The target was a tautomerase enzyme family protein with the sequence: MPLVRIDLNEGRSVEDLQRLSRGIHDAILAEYGIPERDYFHILTEHPRGQIVAQDAGLGFERAGGVVLIQIFTQGGRTQEAKQRLFAAVADELSAAGVAGEDVFIGYVENGAGDWSFGFGRAQYITGELAVPKK

The starting design was a nanobody, numbered sequentially along its chain: QVQLVESGGGLVQAEGSLRLSCLVSGDAFDNAIFGWYRQAPGKQREFVARIIGESFVRYADSVRGRFTISKDNSKKTLYLQMGSLQPEDTAVYYCRLRDRGLYWGQGTQVTVSS

All structures and effects described here were computed, with each model assessed at its binding interface, and none was measured.

The first variant combined I33L in CDR1 with R50I in CDR2 and was a far poorer predicted binder than the starting design, which remained the baseline. Binder I33 had rested against target D26, A30 and E92, while R50 had formed salt bridges with D26 and E92. The variant could not be placed reliably on the target. Removing a positive charge from between two carboxylates was a plausible cause, although the swaps were not separated here.

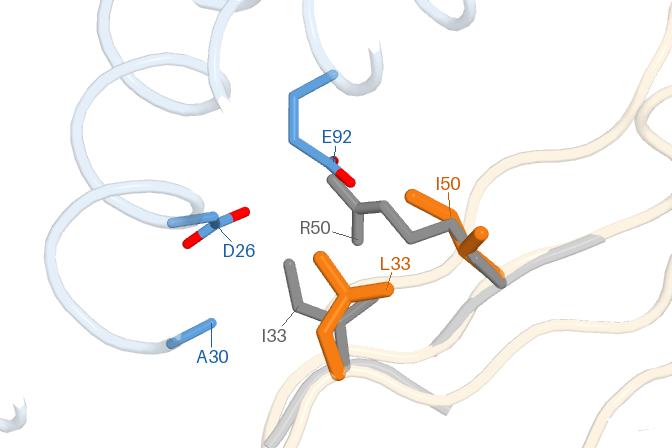
I33L and R50I, laid onto the earlier design's pose near target D26, A30 and E92, with old side chains in gray, new ones in orange and target residues in blue. Each close-up shows one of several predicted models, with close polar atoms joined by dashes; some don't hold up in repeat predictions, and the text doesn't count them.

The single swap I33D was predicted to be strongly deleterious. No dependable pose emerged. Aspartate would have replaced a hydrophobic contact on target A30 with a negative charge close to D26 and E92, which probably repelled it.

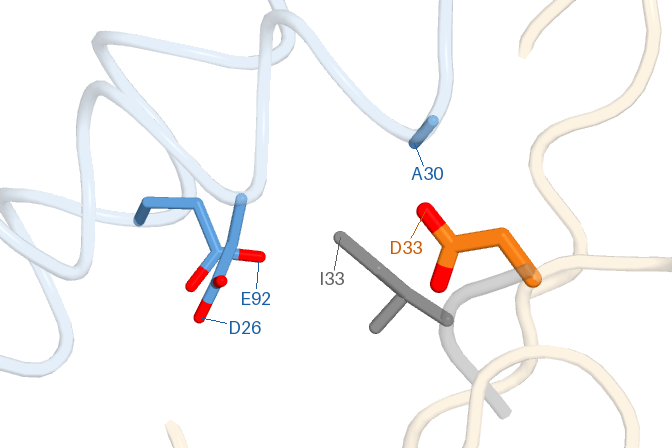
I33D beside target D26, A30 and E92.

F56S, in CDR2, gave a far better predicted binder and became the baseline. Neither phenylalanine nor serine kept a steady contact with the target. Elsewhere, binder R58 began to pack against target R19, and binder I33 lost touch with D26. A smaller side chain may have let the loop settle differently, but the contacts did not account for so large a gain.

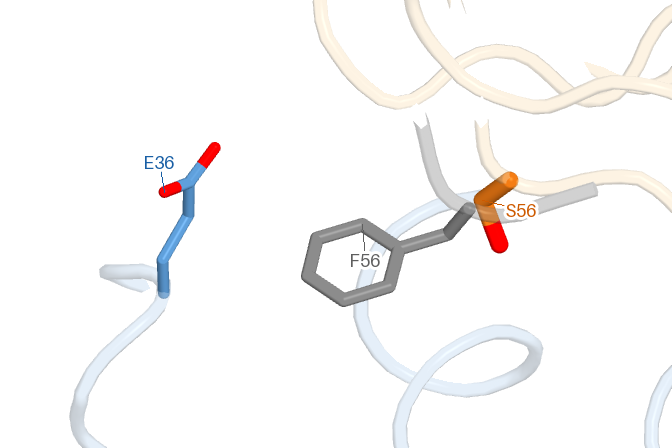
F56S with target E36.

I33L, made alone on this baseline, was predicted to be highly deleterious. Leucine kept the contacts with target A30 and E92 and also reached D26. However, binder N31 no longer packed against target L29, and binder R98 lost a hydrogen bond to the backbone of target R84. Since leucine branches farther from the backbone than isoleucine, the change of shape may have displaced neighbouring contacts.

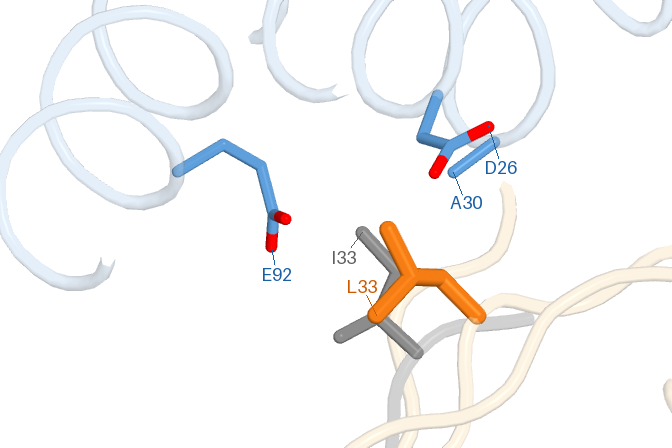
I33L among target D26, A30 and E92.

Together, S55E in CDR2 and D99Y in CDR3 produced a better predicted binder, and both were carried forward with F56S as the new baseline. Position 55 had no stable target contact before or after, and position 99 only grazed target A30 in either form. Binder R58 regained a hydrogen bond to the backbone of target E92 that it had made in the starting design. Removing an aspartate from CDR3 may have suited the acidic target surface, but neither swap could be credited individually.

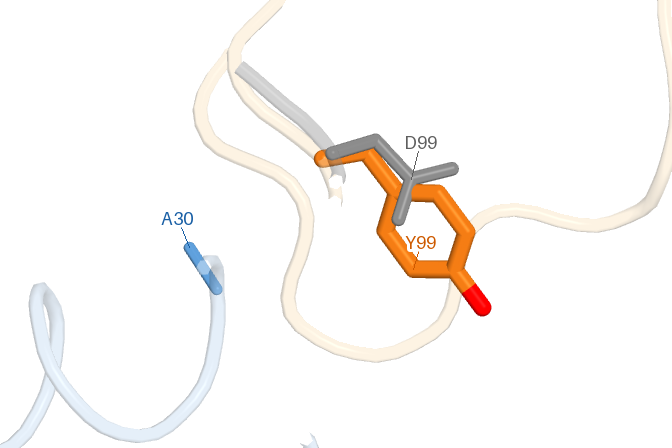
D99Y next to target A30.

The CDR3 pair R98W and R100L was predicted to be severely deleterious. In the baseline, binder R98 lay against target A30, E31 and A88 and formed salt bridges with E31 and D91, while the backbone of R100 hydrogen-bonded to that of A30. With two positive charges gone, and tryptophan unable to replace the salt bridges, the model found no convincing pose.

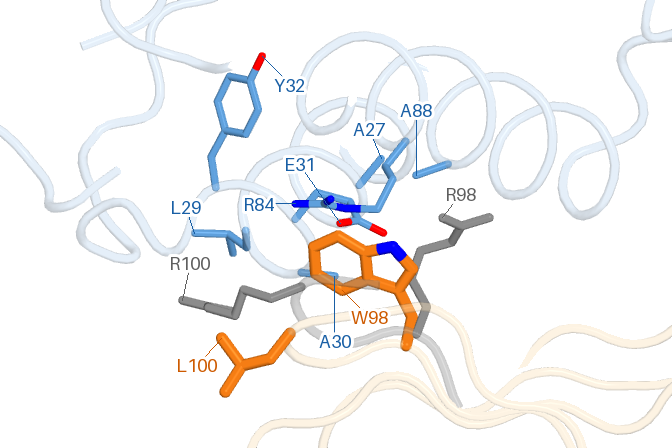
R98W and R100L laid onto the earlier design's pose, near target A30, E31, R84 and A88.

When I33L was introduced into the current baseline, the result was a poorer predicted binder. Leucine again added target D26 to the contacts with A30 and E92, but binder N31 lost target E36 and binder R58 lost its bond to the E92 backbone. Binder R100 gained a hydrogen bond to the backbone of target Y32, yet also approached the like-charged target R77. On both backgrounds, the extra contact made by leucine came with losses elsewhere.

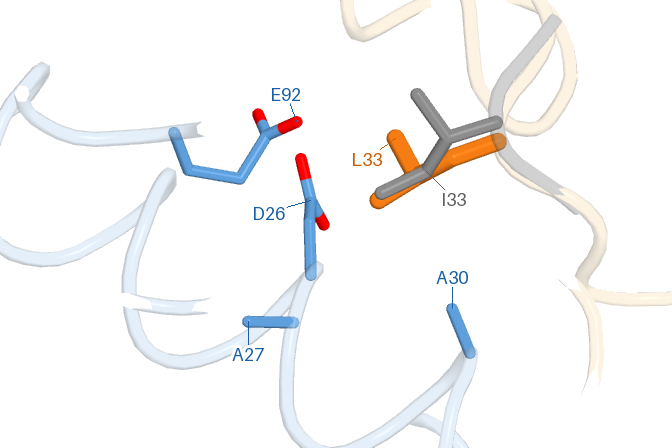
I33L with target D26, A27, A30 and E92.

A variant carrying D30S and F34I, both in CDR1, was a much poorer predicted binder. Neither position engaged the target steadily before or after, so the effect was presumably indirect. Binder N31 lost target L29 and E36, and binder R58 lost its bond to the E92 backbone. New contacts from binder I33 and S56 to target D26, and from binder R100 to the backbone of Y32, evidently did not compensate.

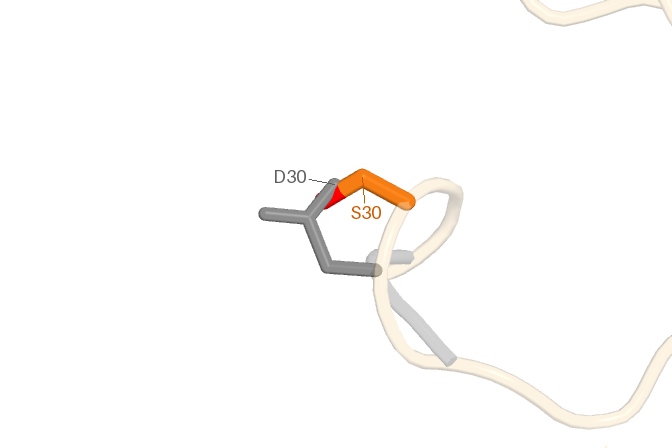
D30S, with no target residue near enough to be drawn.

G101K, in CDR3, was predicted to be strongly deleterious. The glycine had hydrogen-bonded through its backbone to target E31, and the lysine variant had no reliable pose. Although a positive charge might seem suited to a nearby glutamate, this position probably needed the small size or backbone freedom of glycine.

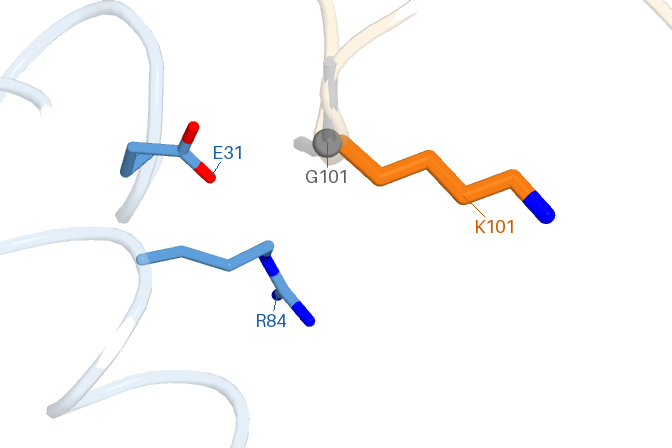
G101K laid onto the earlier design's pose, beside target E31 and R84.

On its own, F34I yielded a far poorer predicted binder, so it did not need D30S to do harm. The residue again made no steady target contact. Binder N31 lost both target L29 and E36, while binder I33 gained target D26 and binder R58 gained target A96. The phenylalanine may have supported CDR1 from within the nanobody, holding N31 in position.

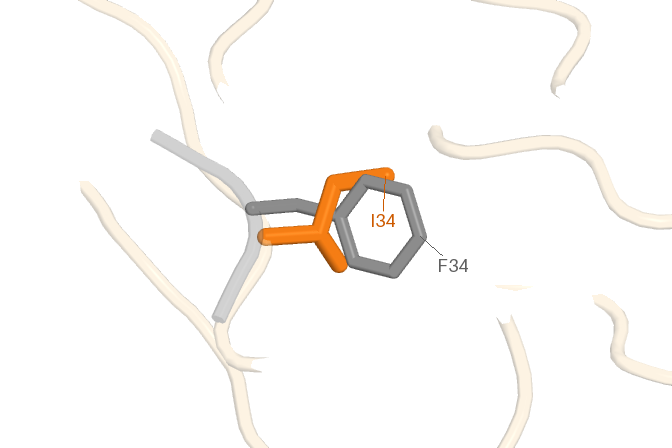
F34I, with no target residue within drawing distance.

The swap R98K was predicted to be highly deleterious. Lysine preserved the positive charge, yet the variant could not be docked with confidence. Arginine is longer, and its flat guanidinium group offers more hydrogen-bond donors, which probably allowed it to bridge target E31 and D91 while lying against A30 and A88.

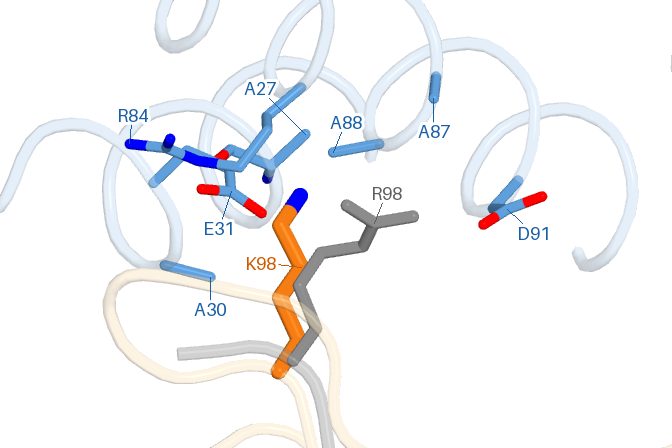
R98K laid onto the earlier design's pose, among target A30, E31, A88 and D91.

R58Q, in CDR2, made the nanobody a far poorer predicted binder. The arginine had hydrogen-bonded to the backbones of target R19 and E92 and packed against A95, despite sitting near the positive charge of R19. Glutamine merely rested against R19. Binder N31 also lost target E36, while binder I33 gained target D26 and binder R100 bonded to the backbone of target K134. The two lost hydrogen bonds seemed to matter more than any relief of charge repulsion.

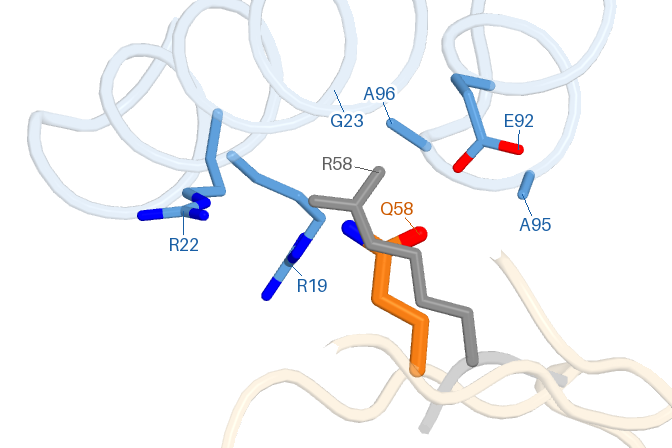
R58Q near target R19, E92, A95 and A96.

Combining A28V in CDR1 with R58L was predicted to be deleterious. Position 28 had no steady target contact as either residue. Leucine at 58 retained the packing on target A95 but could make neither hydrogen bond, and binder N31 again lost target E36. The retained hydrophobic contact might explain why the decline was smaller than with glutamine, though A28V could also have contributed.

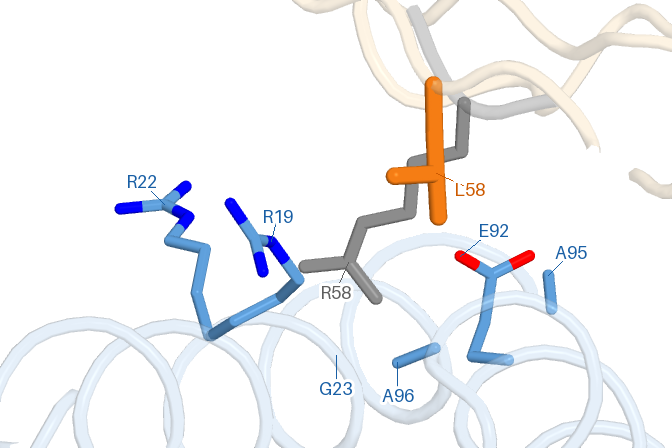
R58L near target R19, E92, A95 and A96.

With R100S and G101S in CDR3, the variant was a much poorer predicted binder. The original residues had used their backbones to bond to target A30 and E31, respectively, and the variant had no trustworthy pose. Serine could in principle make the same bonds, so an altered loop shape or the lost charge was a likelier explanation.

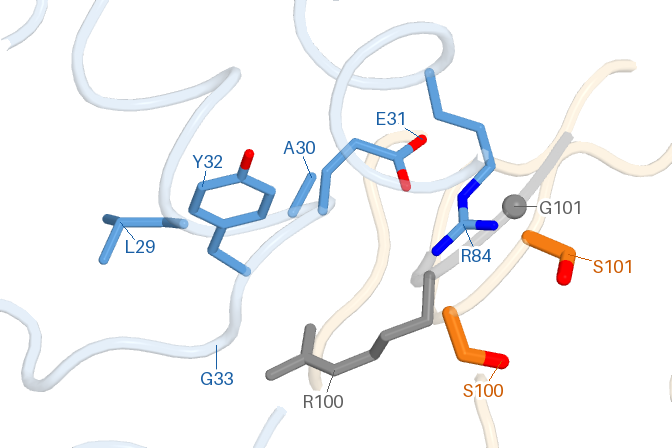
R100S and G101S laid onto the earlier design's pose, near target A30, E31, Y32 and G33.

R98Y together with R100M was predicted to be severely deleterious. The model again failed to settle on a pose. Tyrosine can donate a hydrogen bond but could not reproduce the salt bridges to target E31 and D91, and methionine removed a second positive charge from the loop.

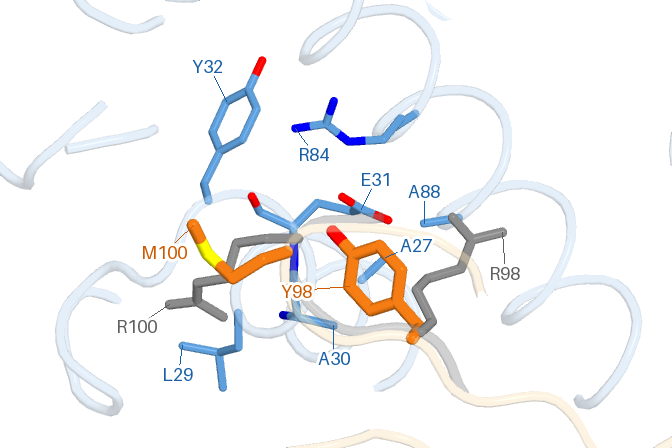
R98Y and R100M laid onto the earlier design's pose, near target A30, E31, R84 and A88.

The double swap R98W and G101W gave a far poorer predicted binder. It put bulky rings at two positions that had engaged target E31, and no credible pose resulted. Either might have sufficed, since lysine alone at each position had already had the same effect.

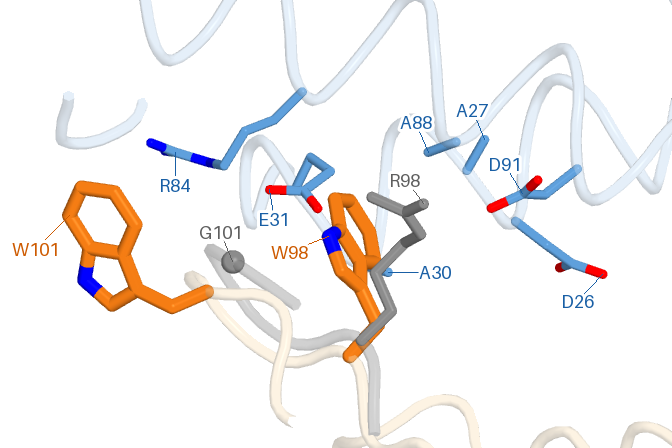
R98W and G101W laid onto the earlier design's pose, near target E31, R84, A88 and D91.

Y99R and R100T, which moved an arginine one place along CDR3, were predicted to be strongly deleterious. Position 99 still only brushed target A30, and threonine preserved the backbone hydrogen bond to that residue. Farther away, binder N31 lost target E36 and binder R58 lost target A95. Keeping the backbone bond and the net charge was therefore insufficient, although the local contacts did not reveal why.

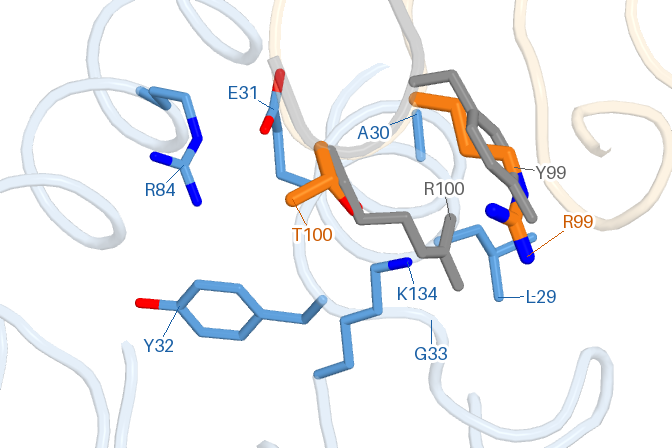
Y99R and R100T near target A30, E31, Y32 and K134.

The CDR1 pair N31I and I33L resulted in a poorer predicted binder. Asparagine had packed against target L29 and E36, whereas isoleucine made no lasting contact, and leucine at 33 once more added target D26. Binder I52 gained target L29, S56 bonded to target D26, and R100 bonded to the backbone of target Y32. Because I33L alone had caused a decline too, the part played by N31I remained uncertain.

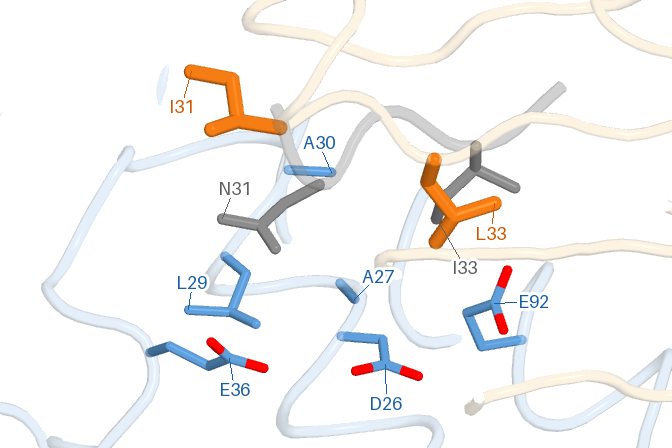
N31I and I33L with target D26, L29, A30, E36 and E92.

The best design overall carried S55E, F56S and D99Y. It had a confidently modelled interface and was a far better predicted binder than the starting design.

Its sequence was: QVQLVESGGGLVQAEGSLRLSCLVSGDAFDNAIFGWYRQAPGKQREFVARIIGEESVRYADSVRGRFTISKDNSKKTLYLQMGSLQPEDTAVYYCRLRYRGLYWGQGTQVTVSS

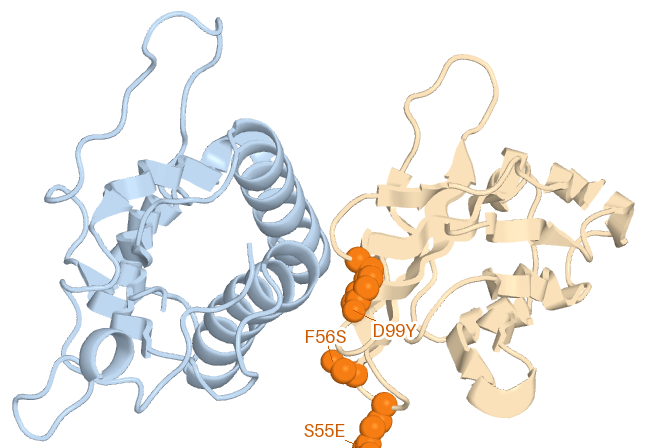
The final complex, with the target in pale blue, the binder in pale orange and the side chains that differ from the start as orange spheres.

On this largely helical, acidic site, the predictions favored arginines placed against the target's carboxylates. Binder R98 bridged target E31 and D91, and even lysine was no substitute. Binder R50 paired with target D26 and E92, and R96 with D91, although R50 was never changed alone and R96 was not varied. Arginine was also preferred at binder position 58, where it reached the backbones of target R19 and E92.

Around these charges, the predictions favored isoleucine at binder position 33 against target A30 and E92, and glycine at 101 beside target E31. Every leading design also kept binder N31 against the target, R100 bonded to the A30 backbone, and the untested hydrophobic contacts of F47 with target A95 and I52 with target D26. Swaps to avoid included leucine or aspartate at 33, replacement of R58, R98 or G101, and isoleucine in place of F34, which apparently mattered without touching the target. The predicted gains came from the margins, with serine at 56 and the pairing of glutamate at 55 with tyrosine at 99, while the central contact residues were left unchanged.